Client: This site on a DUF86 domain-containing protein from an unclassified Methanoregula mixes greasy side chains with polar groups and exposed backbone. How does a minibinder cover the first while satisfying the rest?

The target sequence is: MIPISSHNLREPLNRILEESARVADLVRDKTFEEFVQEPATYATVVSCIQRIDEAAHGIPTIVRVKYALLPWNEIAALKAEFMEADAHLRPRVVWKISTEALPRIRPLVESLIDEIEK

The starting binder, of 66 residues, is: SLQERIIQYAARAVDAIQAGDPVWREILRRAYRENPGMIPEIARLVRAVAHPDKARDFLAEVEALQ

Modelled complex:
């Protein structure tokens, strides 16, 4: 069994939280129309989502099963969700991830970080 | 402990499912033989972690055991 240390779980969870917070700042007080008209913002949000996906896939399966209160299958599918979307739908998918999925996931990640720091 | 056994079976099943390796059938049968009471929780954990499309056959087999 691979040991579960704060490094093996804390670092990728902190990365998920940091990138999620950055997305929240980038989309704060914007409409979808404003978001799609700012290509640098859009590209940065896409990069953040990709890094969240990478961090989730870097967590060993035994760890993800142990902490299955997080919706790992949803988190680990974020990149695939927008990559599989038709090109004309992709900005709407990125927007939905940014404004709906990540805000729902964020408090769950915060709670897990708090639990492992005990 | 029972919880540790459940976690170990679920993790092995997820790895096999994600790899497309049919050994998850043997993993499920072994878990059932050891303690059928573990199966609902193993299935819940697999459902939470594995891709739904890849887990379909595993979850169908669990349902057949119920």

Consultant: The binder starts with two helices on the site. In helix 1, Ile7, Ala11, Val14 and Asp15 lie along the target's Thr61, Ile62, Val65 and Lys66. In helix 3, Leu45 and Val49 meet target Val65, and Arg47 forms a backbone hydrogen bond to target Asn73. All structures and outcomes here are computed, and none has been measured. Each trial is compared with the baseline, the best design so far.

Client: Which way does binding move with Ala10Arg + Ala50Ser in the binder?

Consultant: Sharply downward, by prediction. Ala10 only grazes target Val65, and Ala50 grazes target Asn73. The variant has no reliable pose. A long arginine may crowd helix 1 off the surface, but the serine could also be responsible.

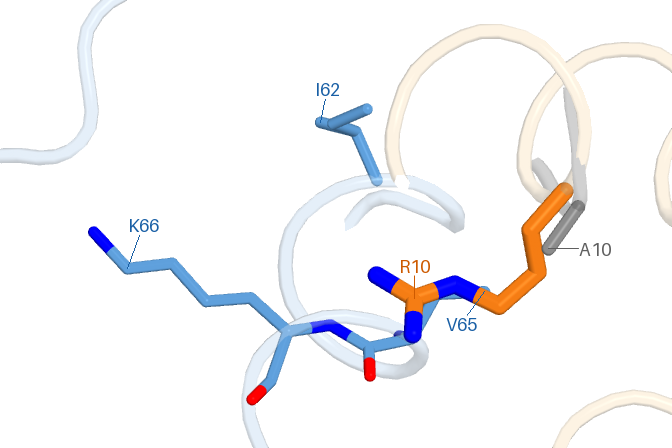
Ala10Arg overlaid on the earlier pose near target Ile62, Val65 and Lys66, with the old side chain gray, the new one orange and target residues blue. These views use one predicted model apiece and draw its polar contacts as dashes; the description keeps to bonds found in a majority of the models.

Client: Should I expect Leu45Glu + Arg47Gln to boost binding?

Consultant: No, expect a steep decline. Leu45's packing on target Val65 and Arg47's backbone bond give way to an uncertain placement. Glutamate plausibly suits that greasy spot poorly, though this trial cannot separate the replacements.

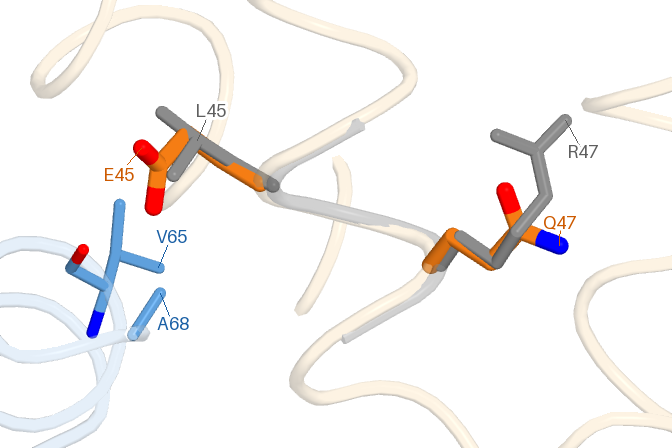
Leu45Glu + Arg47Gln overlaid on the earlier pose, with target Val65 and Ala68.

Client: Can I order Asp15Leu without worrying about losing binding?

Consultant: No, predicted binding drops heavily. Asp15 rests against target Thr61 and hydrogen-bonds to it. Leucine's side chain cannot make that bond, and no convincing pose emerges, which suggests a polar anchor matters here.

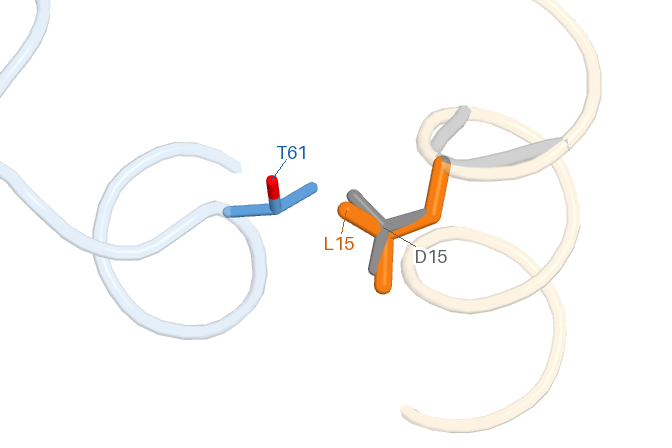
Asp15Leu overlaid on the earlier pose, with target Thr61.

Client: Does Ala48Asn favour binding or disfavour it?

Consultant: The prediction favours it, and it becomes the baseline. Ala48, in helix 3, only brushes target Ala68, Trp72 and Asn73. Asn48 makes backbone-to-backbone hydrogen bonds with Trp72 and Asn73, so the gain may come from how the main chain settles.

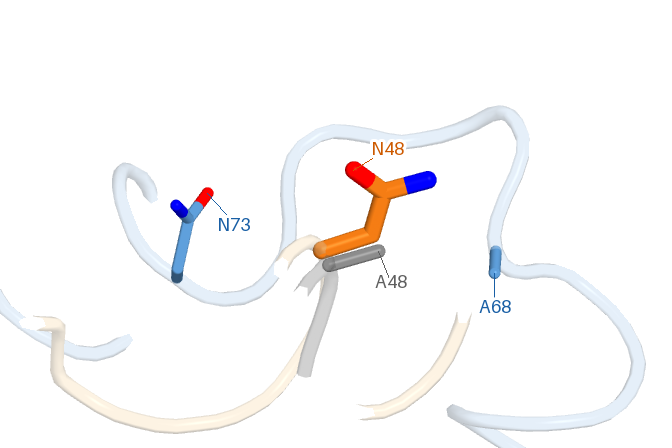
Ala48Asn with target Ala68 and Asn73.

Client: I need something at least as good as that baseline. Does Asn48Val + Leu59Phe clear the bar?

Consultant: Yes, it is predicted to surpass it, and both replacements carry forward. Val48 keeps the backbone bond to target Asn73, loses the one to Trp72, and adds nonpolar packing on Ala68. Position 59, in helix 4, has no lasting target contact before or after. The new packing is a plausible cause, but neither replacement is tested alone.

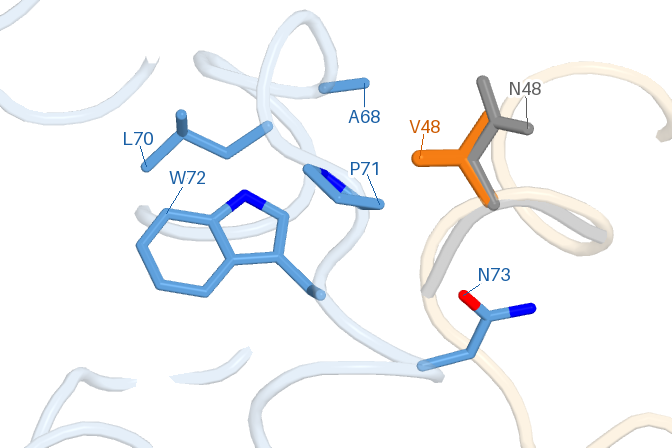
Asn48Val with target Ala68, Leu70, Pro71, Trp72 and Asn73.

Client: True or false: Val49Ile weakens the binder.

Consultant: True, it is computed to be much weaker. Valine and isoleucine both lie against target Arg64, Val65 and Trp72, so the contacts don't explain it. Perhaps the space is too snug for another carbon.

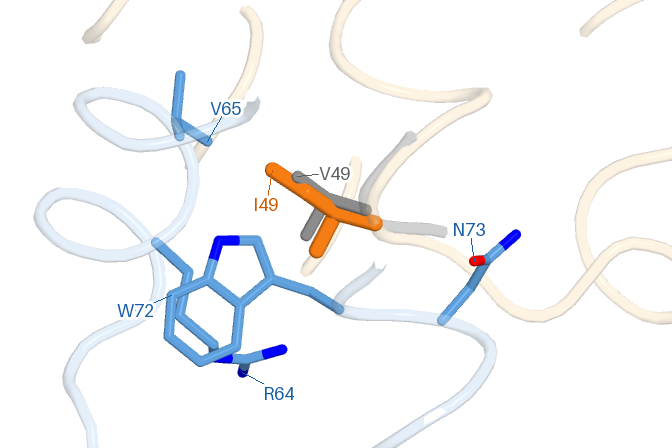
Val49Ile with target Arg64, Val65, Trp72 and Asn73.

Client: What direction does Ala11Ser take?

Consultant: Predicted binding stays about level, so Ala11 remains. The alanine touches target Thr61 and Ile62. Serine keeps the Ile62 contact and hydrogen-bonds to its backbone, but leaves Thr61. The new bond may only repay the cost of taking a hydroxyl out of water.

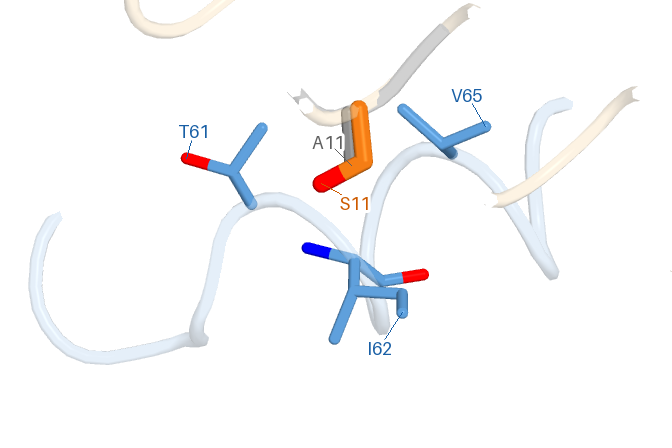
Ala11Ser with target Thr61, Ile62 and Val65.

Client: Should I expect a boost from Val48Phe?

Consultant: No, expect a large decline. Phenylalanine retains valine's contacts with target Ala68 and Asn73, reaches Pro71 and restores the backbone bond to Trp72. Those additions don't account for a loss, though the ring may be too bulky beside this loop.

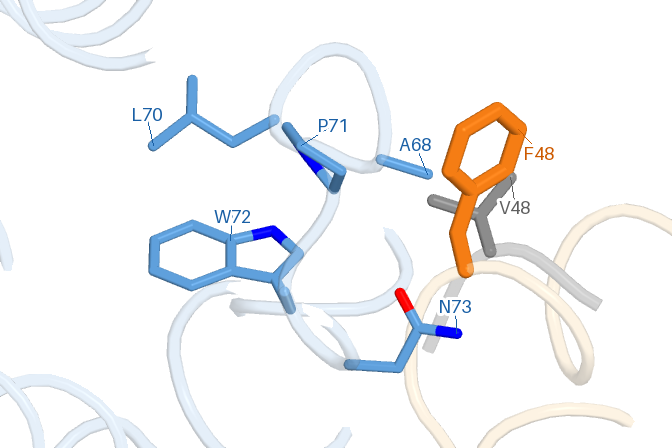
Val48Phe with target Ala68, Leu70, Pro71, Trp72 and Asn73.

Client: Is Leu45Arg safe to order?

Consultant: Yes, binding is predicted to improve, making this the baseline. Leucine simply leans on target Val65. Arginine packs against Val65 and Ala68 and hydrogen-bonds to the backbone of Val65 and Lys66. Its hydrocarbon stem apparently does leucine's job while its tip satisfies carbonyls at the end of the target helix. Elsewhere, binder Ala10 settles onto Val65, Arg44 bonds to Ala68's backbone, and Val48 gains a backbone bond with Trp72.

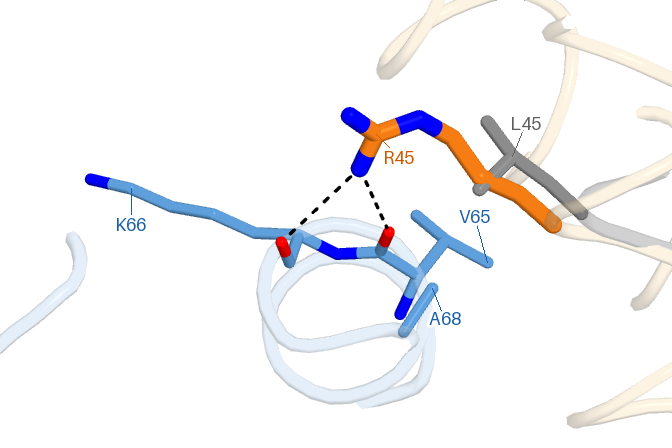
Leu45Arg with target Val65, Lys66 and Ala68.

Client: Does Val49Tyr favour binding or disfavour it?

Consultant: It strongly disfavours predicted binding. Valine nestles among target Arg64, Val65 and Trp72, whereas the tyrosine variant finds no dependable pose. Together with the isoleucine result, this suggests a tight size limit.

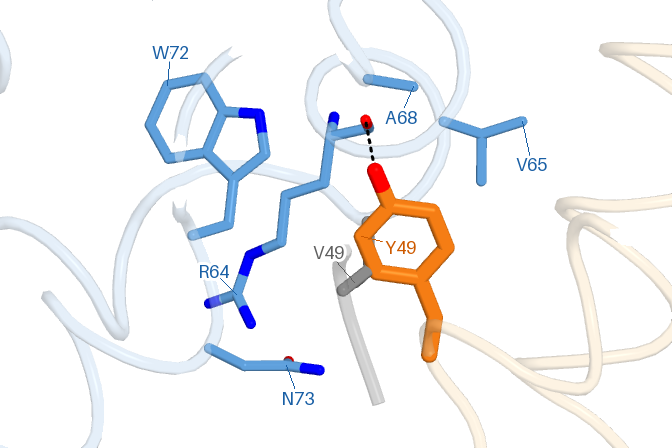
Val49Tyr overlaid on the earlier pose, with target Arg64, Val65, Ala68, Trp72 and Asn73.

Client: Does Arg12Gln + Arg56Glu at least equal the baseline?

Consultant: Yes, it roughly matches it in prediction, but isn't adopted. These positions, in helices 1 and 4, have no persistent target contact either way, which probably explains why the charge shift matters so little.

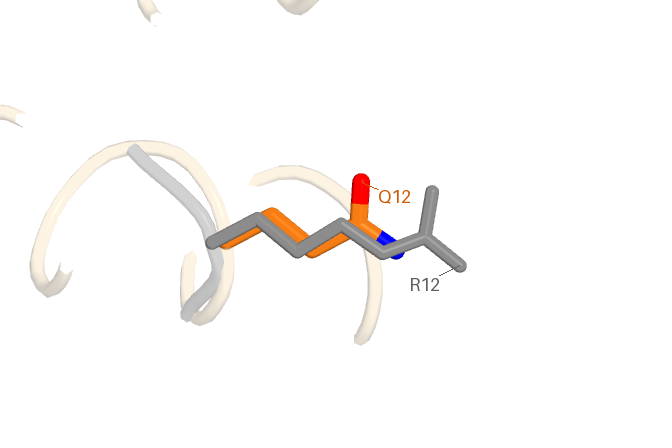
Arg12Gln, with no target residue near enough to draw.

Client: True or false: Val23Arg makes a weaker binder.

Consultant: False, its computed binding barely shifts, and the baseline stands. Neither residue at this helix 2 position engages the target.

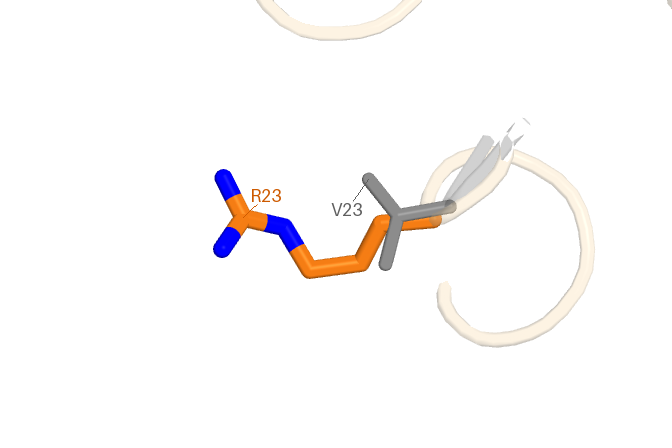
Val23Arg, with no target residue close enough to show.

Client: Which way does Val48Ile move binding?

Consultant: Far downward, as modelled. Isoleucine still touches target Ala68 and bonds to Asn73, but the backbone bond with Trp72 disappears. Binder Arg44 also loses its bond to Ala68, and Val49 its packing on Trp72. Slightly more bulk seems enough to unseat this stretch of helix 3.

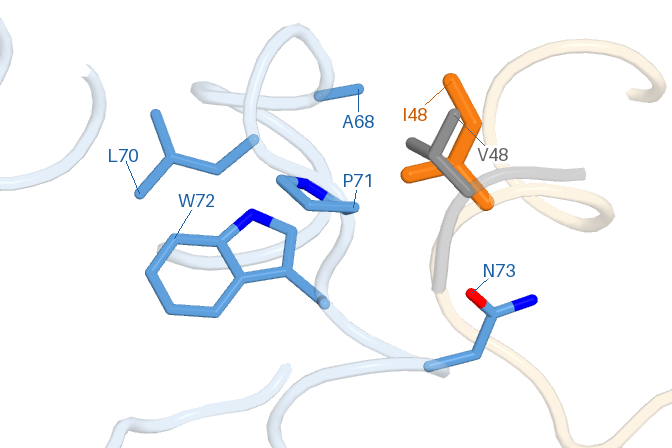
Val48Ile with target Ala68, Leu70, Pro71, Trp72 and Asn73.

Client: Should I expect Ala10Pro to help?

Consultant: No, expect a severe drop. Ala10 sits against target Val65, while the proline variant cannot be placed with confidence. Proline lacks the amide hydrogen a helix needs, so it probably distorts helix 1.

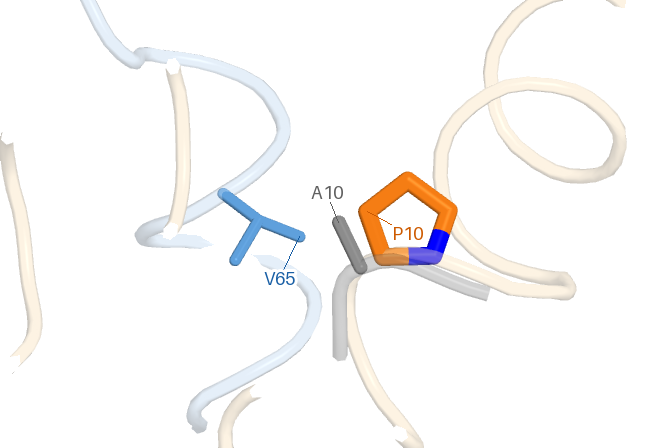
Ala10Pro overlaid on the earlier pose, with target Val65.

Client: Can I order Leu2Glu without losing binding?

Consultant: Yes, predicted binding holds about steady, though the baseline keeps leucine. At the start of helix 1, neither side chain maintains contact with the target.

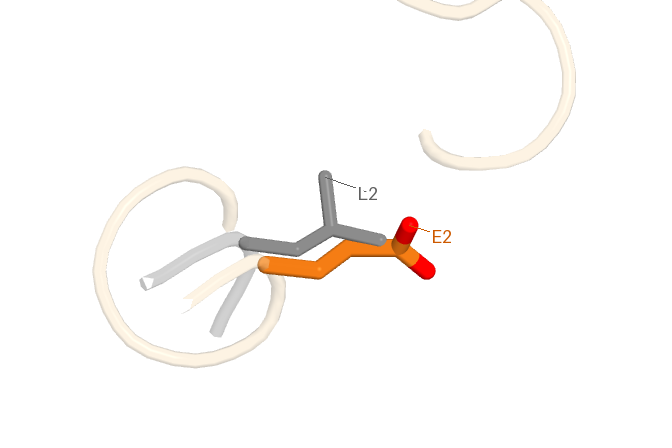
Leu2Glu, with no target residue within drawing range.

Client: Is Val14Ile + Arg44Val favourable or unfavourable?

Consultant: Very unfavourable, in the prediction. Ile14 rests on target Thr61 as valine does. Val44 gives up arginine's bond to the Ala68 backbone, and neighbouring binder Arg45 loses its Lys66 bond and Ala68 packing. That points toward position 44, but the larger Ile14 cannot be ruled out.

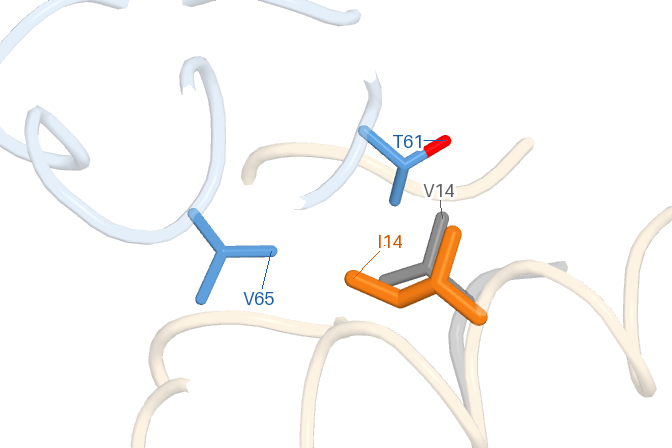
Val14Ile with target Thr61 and Val65.

Client: Does Gln8Glu + Val23Arg meet the baseline's standard?

Consultant: Yes, it is predicted to be about equal, and the baseline stays. Gln8, in helix 1, just skims target Met1, and glutamate drops that faint contact. Position 23 again stays clear of the target.

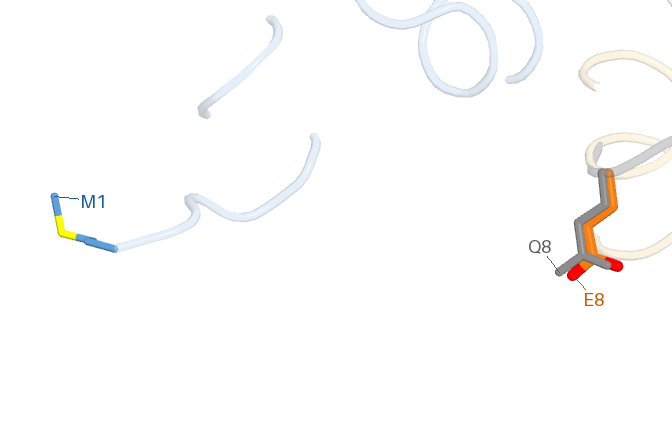
Gln8Glu with target Met1.

Client: Which design comes out best overall?

Consultant: The one with Leu45Arg + Ala48Val + Leu59Phe. It has a confidently modelled interface and is predicted to bind far better than the start.

Its sequence is: SLQERIIQYAARAVDAIQAGDPVWREILRRAYRENPGMIPEIARRVRVVAHPDKARDFFAEVEALQ

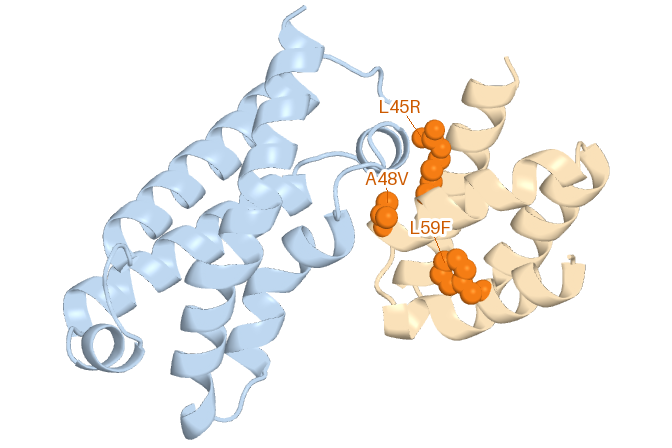
The final complex, with the target pale blue, the binder pale orange and side chains that differ from the start as orange spheres.

Client: So what does this target want from a binder?

Consultant: The predictions favour close nonpolar packing edged with hydrogen bonds, mostly to target backbone. On binder helix 1, keep Ile7 against target Ile62 and Lys66, small residues at 10 and 11 against Val65 and Ile62, and Val14 with a polar Asp15 at Thr61.

On helix 3, they favour arginine at 45, and probably 44, to reach the backbone of target Val65, Lys66 and Ala68. Compact valines suit 48, beside Ala68, and 49, against Arg64, Val65 and Trp72. The main chain of binder residues 47, 48 and 50 bonds to target Asn73, with 48 also reaching Trp72.

Avoid enlarging either of those valines, even to isoleucine, and avoid proline at 10 or leucine at 15. Binder positions 2, 8, 12, 23 and 56 tolerate the replacements tried but offer no predicted gain.